# Dressing an acidic, tyrosine-rich face of XisI: a nanobody design review

The nanobody covers a patch of the bacterial XisI protein where a strand and the loop after it carry acidic side chains, and a neighboring loop and helix supply tyrosines, a methionine and a threonine. A binder here has to answer negative charge on one side and broad, mostly aromatic surface on the other.

All structures and outcomes here were computed, the outcomes from scores of the interface, and nothing was measured at the bench. Numbering runs sequentially along each chain, not by an antibody scheme.

Target, XisI protein: MDKLLKYKTLVKEVLASYARQGAVEPDSKEHLETQLLFDDTNLHYQVLRIGWQGIQNTFSVIFHIDIKDGKIWVQRNISDYDIIGDLEAKGIPKEDIVLAFYSPKMRPYTGYAEA

Starting nanobody: QVQLQESGGGLVMTGGSLRLSCAVSGRISSILVVAWFRQAPGKEREFVSGMYVARDTTYSADSVKDRFTISRDKTKNTVYLQMNSLKPEDTAVYYCAALPVHRYSLSDNPESYIYWGQGTQVTVSS

Modelled complex:
């Protein structure tokens, strides 16, 4: 299996697994849904939370991951969920993961790839 | 899934030294920073010293940077705070805390830390 096909598959599995677990959240009066937006052509992968929490409208990108230059670029995680740990558990090495929500100056301190 | 346990607190005279330990267990690979905070009675928690664990890069609050040193023993998964030239103003409960890698966070803001130990008392008498 080539590396790109492997990483596309693993990223989608990790994000889909998160979305399924979110569907069984503890009892809530929220009217929220979790959506997966997977663009296998341009290699952009998102999880969104959309709907209403009481009177407040929600439209939020929870995770955004890109695949570029043979690496997984985690652009956004606004949750407390360790999506990075799930990627590593699938066998993706730290040198192939970029914590892109940190600036290039800060990335050397993370222990993950800089670019 | 990270657990932190502080030890090494106690009573010490002004000018003395103490070394605090923070044993880290669980999913250690998910940690960006291990830091020490302290809280005196009636005060808010304040940052003391922290370490970016990937390369052992350290930083400390200005009030303690010439007296306190943070270090780590990777083989024991333990982070240390060496406190020298202690003053009565250093009296507080000292907390070890961990900042995860999986989302952007400010490393000197206690609200960014989601893993906390139970604290160890340091009392500096005159």
């Amino acid at each position: 299996m080539d590396k790109l096909l492997k990483y596309k598959t693993l990223v989608k599995e990790v994000l889909a697994s998160y979305a399924r677990q979110g569907a069984v959240e503890p009892d809530s009066k929220e009217h929220l849904e979790t959506q997966l937006l997977f663009d296998d052509t341009n290699l952009h992968y998102q999880v969104l939370r959309i709907g209403w929490q009481g009177i407040q409208n929600t439209f939020s990108v929870i995770f955004h991951i890109d695949i570029k230059d043979g690496k997984i670029w985690v652009q956004r995680n606004i949750s407390d969920y360790d999506i990075i740990g799930d990627l590593e558990a699938k066998g993706i090495p730290k040198e192939d993961i970029v914590l892109a929500f940190y600036s290039p100056k800060m990335r050397p301190y993370t222990g993950y790839a800089e670019a | 899934q990270v657990q932190l346990q502080e030890s090494g607190g106690g009573l010490v005279m002004t000018g003395g030294s103490l070394r605090l330990s923070c044993a880290v267990s669980g999913r250690i690979s998910s940690i960006l920073v291990v830091a020490w905070f302290r809280q005196a009675p009636g005060k808010e928690r304040e940052f003391v010293s922290g370490m970016y664990v990937a390369r052992d890069t350290t930083y400390s609050a200005d009030s303690v940077k010439d007296r306190f040193t943070i270090s780590r023993d990777k083989t024991k998964n333990t982070v240390y705070l060496q406190m020298n030239s202690l003053k009565p103003e250093d009296t507080a409960v000292y907390y070890c805390a961990a900042l995860p890698v999986h989302r952007y966070s400010l490393s000197d803001n206690p609200e960014s830390y989601i893993y906390w130990g139970q604290g160890t008392q340091v009392t500096v008498s005159s």

In the starting model, the binder's first loop (CDR1) placed Arg27 in a salt bridge with the target's Asp82 and Leu32 against its Tyr102 and Thr110. In the second loop (CDR2), Tyr52 lay on target Met106 and Tyr109, Thr57 also met Tyr109, and Arg55 hydrogen-bonded to the backbone of Pro108. The long third loop (CDR3) did the most. His102 and Arg103 met the acidic stretch from Asn77 to Asp82, with Arg103 in a salt bridge to Asp80. Val101 sat on target Tyr112, Tyr104 on Phe101 and Tyr102, and Ser105 made a backbone hydrogen bond to Tyr102.

Each round below is compared with the parent, meaning the best design so far.

## Round 1: Arg55→Phe + Val101→Ile + His102→Asp + Arg103→Leu

This round made four swaps, one in CDR2 and three in a row in CDR3. The variant was predicted to bind much less strongly, so the starting design stayed the parent. The model could not place the variant reliably, so its new contacts can't be read. Among the old ones, Arg103 had paired with the target's Asp80, and an uncharged leucine cannot form that salt bridge. That may be part of the cost, though four swaps together hide each one's share.

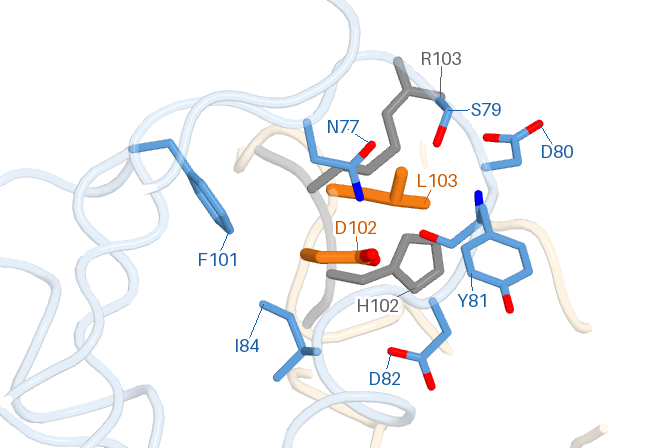
Binder swaps His102→Asp and Arg103→Leu near target Asn77, Asp80, Tyr81 and Asp82, with the old side chains gray, the new ones orange and the target's residues blue. Here and below, any dashes link polar atoms that lie close in one sampled model; the text follows the consensus of the predictions, so the two can differ.

## Round 2: Leu32→Phe + Arg55→Val + Tyr104→Pro + Ile114→Leu

These four swaps touched all three loops. The variant was predicted to gain affinity for the target, and it became the new parent. Phe32 kept Leu32's contacts with target Tyr102 and Thr110 and added Tyr109. Val55 gave up the hydrogen bond to Pro108 but rested on Tyr109. Pro104 kept Phe101 and let go of Tyr102, while Leu114 grazed Asp80, where Ile114 had held nothing steady. Elsewhere, His102 no longer packed against Asp80, and Ser105 lost its backbone hydrogen bond to Tyr102. The larger aromatic ring at 32 may have helped, but the round doesn't isolate it.

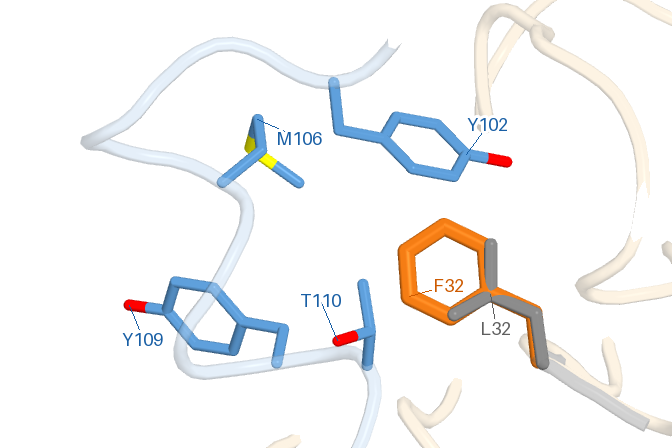
Binder swap Leu32→Phe beside target Tyr102, Met106, Tyr109 and Thr110.

## Round 3: His102→Lys

This swap changed one CDR3 residue. It was expected to weaken binding badly, and the parent was kept. His102 had made a backbone hydrogen bond to the target's Asn77, a side-chain hydrogen bond to the backbone of Asp80, and contacts with Tyr81, Asp82 and Ile84. With lysine, no dependable placement emerged. A positive charge might look suited to these acids, but lysine has no aromatic ring to lay against Tyr81 and Ile84, which may matter more here.

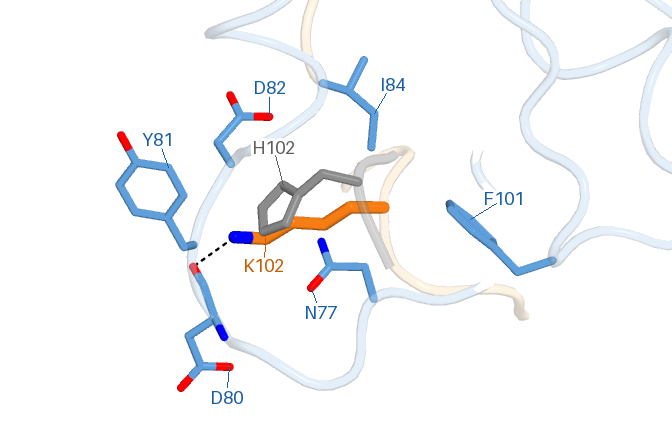
Binder swap His102→Lys among target Asn77, Asp80, Tyr81, Asp82 and Ile84.

## Round 4: Pro100→Glu + Leu114→Phe

Two swaps fell near opposite ends of CDR3. The model said they weakened the interface with the target, and the parent stood. Glu100 only brushed target Tyr102, just as Pro100 had, and Phe114 lost the light touch on Asp80. The larger changes came at His102, which gave up its hydrogen bonds to Asn77 and the Asp80 backbone and its contact with Tyr81, gaining only a hydrogen bond to Asp82. Val101 picked up a backbone hydrogen bond to Tyr102 and a contact with Thr110. The losses at His102 probably outweighed these gains, but which swap caused them is unclear.

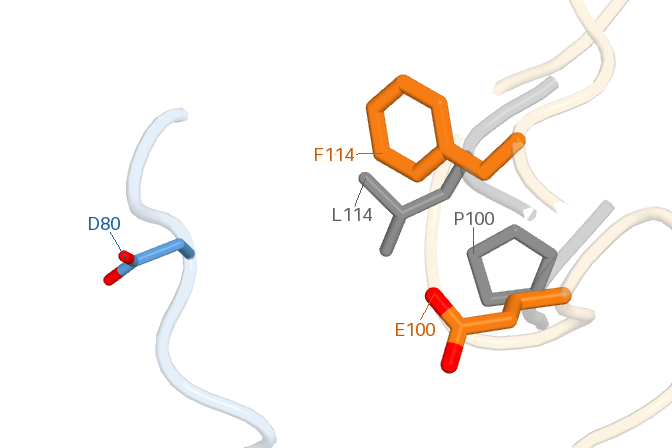
Binder swaps Pro100→Glu and Leu114→Phe, shown with target Asp80.

## Round 5: Tyr52→Arg

This swap put a charged side chain in the middle of CDR2's contact surface. The variant was predicted to bind less strongly, and the parent was unchanged. Tyr52 had covered the target's Met106 and Tyr109, whereas Arg52 held only Tyr109. Phe32 reached over to Met106, but Thr57 dropped its contact with Tyr109. A charged chain likely suits this greasy, aromatic spot less well than tyrosine's ring.

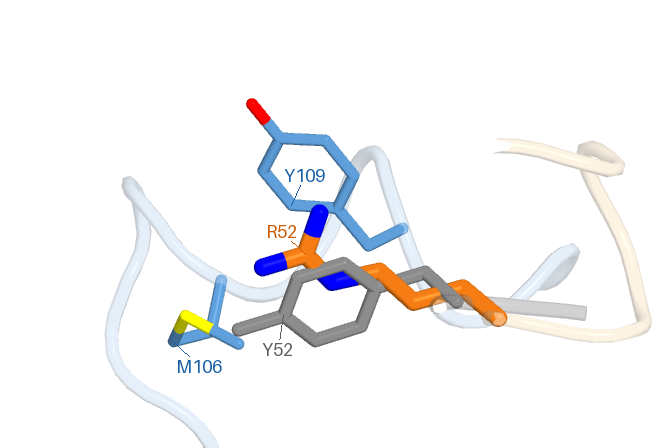
Binder swap Tyr52→Arg against target Met106 and Tyr109.

## Round 6: Arg27→Asp

This swap reversed a charge in CDR1. The variant was predicted to lose affinity for the target, and the parent was retained. Arg27 had formed a salt bridge with the target's Asp82. Asp27 instead set a second negative charge close to it, and repulsion between the two is the likely reason for the drop.

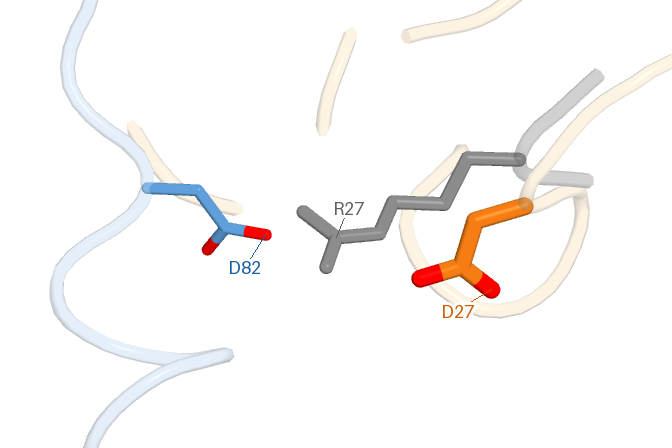
Binder swap Arg27→Asp facing target Asp82.

## Round 7: Arg27→Tyr + Tyr52→Phe + Val101→Asp + Ser105→Ile

Four swaps spanned the three loops. Together they were expected to weaken binding severely, and the parent stayed. The variant had no trustworthy placement. In the parent, Arg27 paired with target Asp82, Tyr52 covered Met106 and Tyr109, Val101 lay on Tyr112, and Ser105's side chain hydrogen-bonded to Tyr102. Tyr27 could not replace the salt bridge, which may have contributed, but no single swap can be blamed.

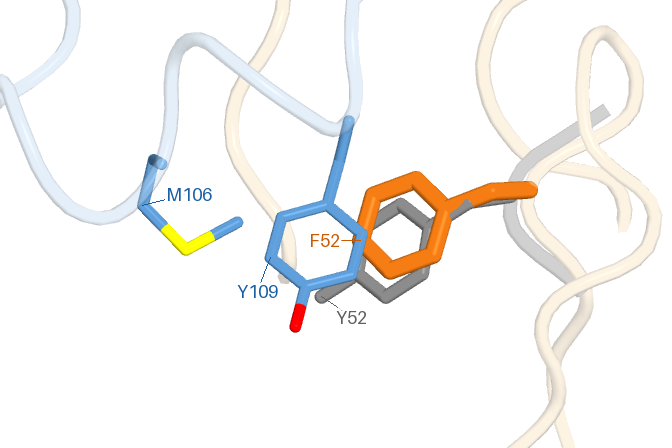
Binder swap Tyr52→Phe over target Met106 and Tyr109, with the variant laid onto the parent's pose.

## Round 8: Phe32→Met + Tyr52→Ile

This pair replaced an aromatic residue in CDR1 and another in CDR2. The model said it greatly weakened the interface, and the parent was kept. Phe32 had lain against the target's Tyr102, Tyr109 and Thr110, and Tyr52 against Met106 and Tyr109. The model gave no reliable arrangement for the replacements. Losing two rings from a tyrosine-rich area is a plausible cause, with the split between them unknown.

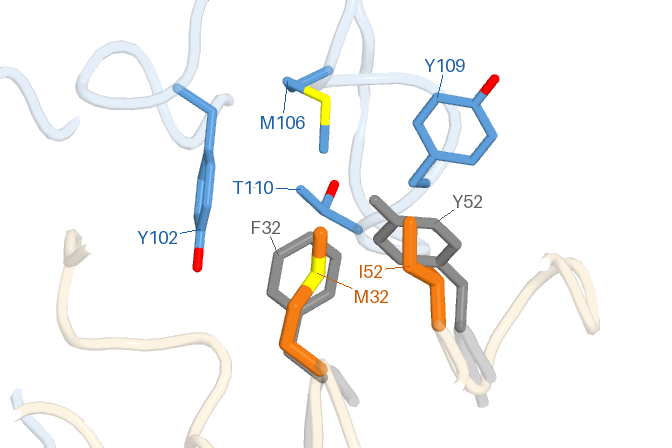
Binder swaps Phe32→Met and Tyr52→Ile near target Tyr102, Met106, Tyr109 and Thr110.

## Round 9: Ser30→Gly + Arg103→Glu

One swap trimmed a CDR1 side chain and the other reversed a charge in CDR3. The variant was predicted to bind much less strongly, so the parent carried on. Ser30 had only skimmed target Asp82, while Arg103 held a salt bridge with Asp80 and a backbone hydrogen bond to Tyr102. The new contacts could not be resolved. Glutamate would bring negative charge toward Asp80, so that swap is the likelier culprit, though the pair was not separated.

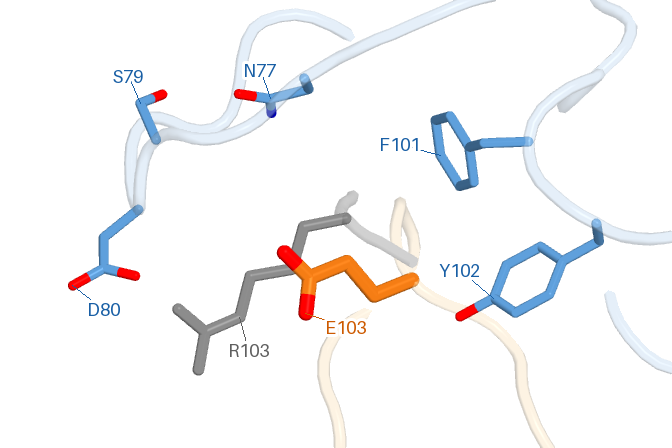
Binder swap Arg103→Glu near target Asn77, Asp80 and Tyr102, with the variant laid onto the parent's pose.

## Round 10: Tyr52→Trp + Val101→Tyr + Arg103→Ile + Leu114→Ile

One swap fell in CDR2 and three in CDR3. The variant was predicted to lose a great deal of affinity for the target, and the parent remained. Its placement was too uncertain to interpret. Ile103 could not keep Arg103's salt bridge with the target's Asp80, a probable part of the loss. Whether the bulkier side chains at 52 and 101 also did harm can't be told.

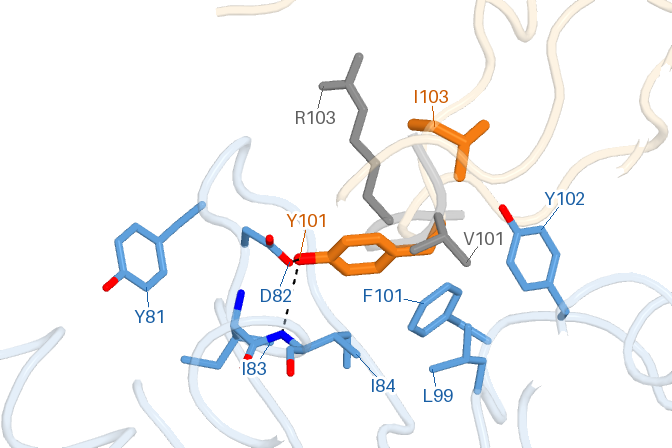
Binder swaps Val101→Tyr and Arg103→Ile near target Tyr81, Asp82, Ile84 and Tyr102.

## Round 11: His102→Tyr

This swap exchanged one ring for a larger one in CDR3. It was expected to improve binding, and the variant became the new parent. Tyr102 of the binder kept the backbone hydrogen bond to target Asn77, the side-chain hydrogen bond to the Asp80 backbone, and the contacts with Tyr81, Asp82 and Ile84. It added packing against Asp80, which neighboring Arg103 now also packed against. The larger ring's extra surface probably explains the gain.

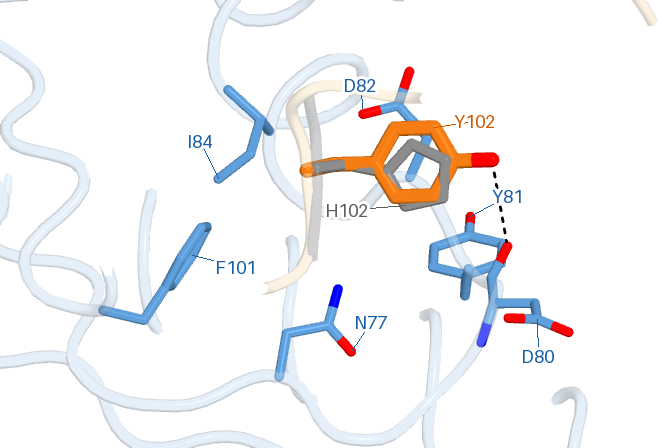
Binder swap His102→Tyr among target Asn77, Asp80, Tyr81, Asp82 and Ile84.

## Round 12: Phe32→Tyr + Val55→Ala

The first swap added a hydroxyl in CDR1, and the second shortened a side chain in CDR2. The model said the pair weakened the interface, and the parent held. Yet Tyr32 still met the target's Tyr102, Tyr109 and Thr110, Ala55 still met Tyr109, and Val101 even gained a backbone hydrogen bond to Tyr102. These contacts don't explain the drop.

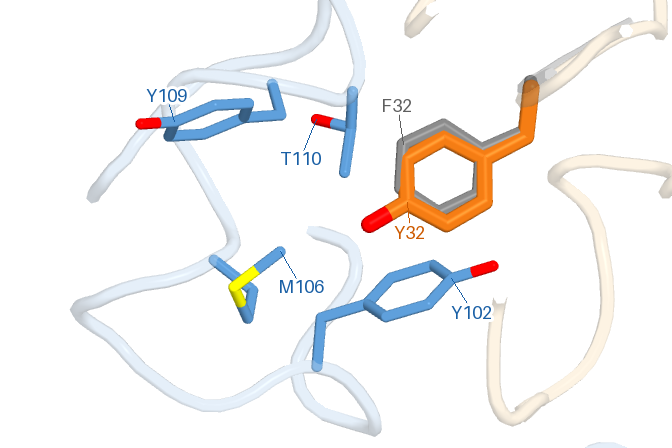
Binder swap Phe32→Tyr beside target Tyr102, Met106, Tyr109 and Thr110.

## Round 13: Arg27→Gln + Thr57→Leu + Tyr102→Lys + Arg103→Thr

The four swaps again spanned all three loops. The variant was predicted to bind far less strongly, and the parent was not replaced. No credible placement was found. The swaps removed both arginines that had paired with target acids, Arg27 with Asp82 and Arg103 with Asp80. Neither glutamine nor threonine can form a salt bridge, which likely hurt, but the loss of binder Tyr102 and the change at 57 are tangled up with it.

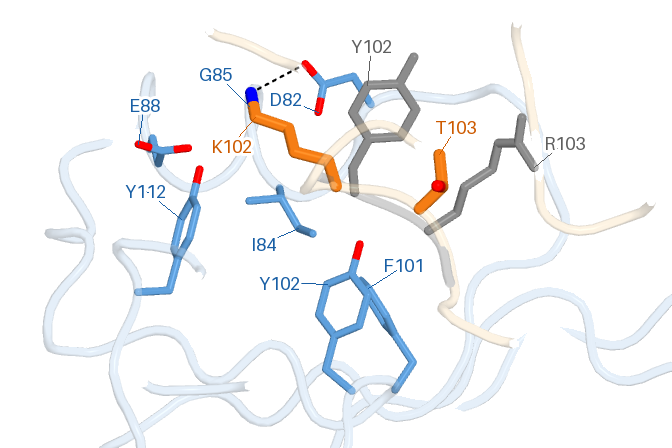
Binder swaps Tyr102→Lys and Arg103→Thr near target Asp82, Ile84, Phe101 and Tyr102.

## Round 14: Tyr52→Leu

This swap kept a greasy side chain in CDR2 but removed the ring. The variant was predicted to lose much of its affinity for the target, and the parent stayed in place. Leu52 lost the target's Met106 and only skimmed Tyr109, and Thr57 came away from Tyr109 too. Val101 gained a backbone hydrogen bond to Tyr102. Leucine probably offers too little surface to stand in for tyrosine's ring.

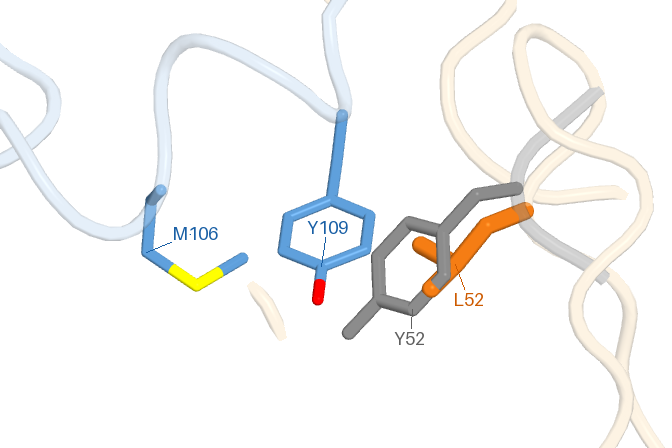
Binder swap Tyr52→Leu against target Met106 and Tyr109.

## Round 15: Asp56→Gly + Ser105→Gly

Two swaps to glycine fell in CDR2 and CDR3. Together they were expected to improve binding by a wide margin, and the variant became the new parent. Position 56 had no steady target contact before or after. At 105, a backbone hydrogen bond to the target's Tyr102 replaced the serine side chain's bond. Leu114 now packed against Asp80, while Arg103 lost its packing there and its backbone bond to Tyr102. This mixed exchange doesn't account for so large a gain, and the two swaps were never tested apart.

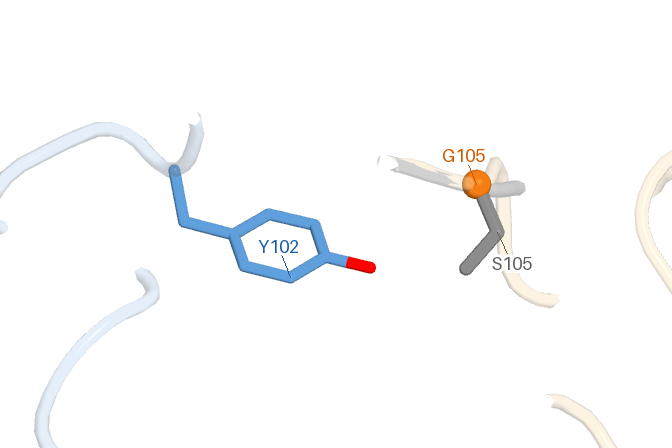
Binder swap Ser105→Gly beside target Tyr102.

## The best design

The variant from Round 15 finished as the best overall, predicted to bind far better than the starting nanobody. It carries Leu32→Phe, Arg55→Val, Asp56→Gly, His102→Tyr, Tyr104→Pro, Ser105→Gly and Ile114→Leu.

Final nanobody: QVQLQESGGGLVMTGGSLRLSCAVSGRISSIFVVAWFRQAPGKEREFVSGMYVAVGTTYSADSVKDRFTISRDKTKNTVYLQMNSLKPEDTAVYYCAALPVYRPGLSDNPESYLYWGQGTQVTVSS

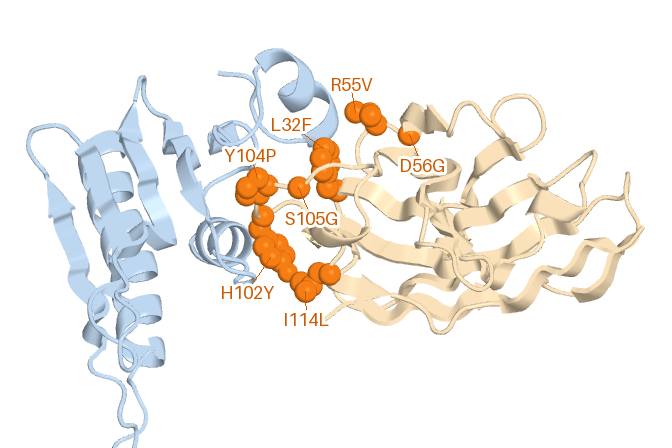
The whole final complex, with the target pale blue, the nanobody pale orange and the side chains that differ from the start shown as orange spheres.

## What this target wants from a binder

The predictions favor positive charge against the acidic stretch. Arginine at 27 answers the target's Asp82, and reversing that charge alone was costly. Arginine at 103 answers Asp80. Leucine, glutamate, isoleucine and threonine there all accompanied heavy predicted losses, though always alongside other swaps.

Position 102 wants a ring, with tyrosine favored over histidine. Lysine failed there on its own, so positive charge is not a cure-all beside these acids. Position 52 wants tyrosine over Met106 and Tyr109. Arginine and leucine were each predicted to be worse alone, while phenylalanine, tryptophan and isoleucine appeared only in losing combinations.

Support is softer elsewhere. Phenylalanine at 32, valine at 55, proline at 104 and leucine at 114 arrived together, so their separate worth is unknown. Valine at 101 rests on Tyr112, and every combination that replaced it fared badly. The glycines at 56 and 105 came with a large predicted gain that the contacts leave unexplained, so testing them separately would be informative.

The predictions advise against putting negative charge near Asp80 or Asp82, removing the ring at 52 or 102, or giving up either arginine.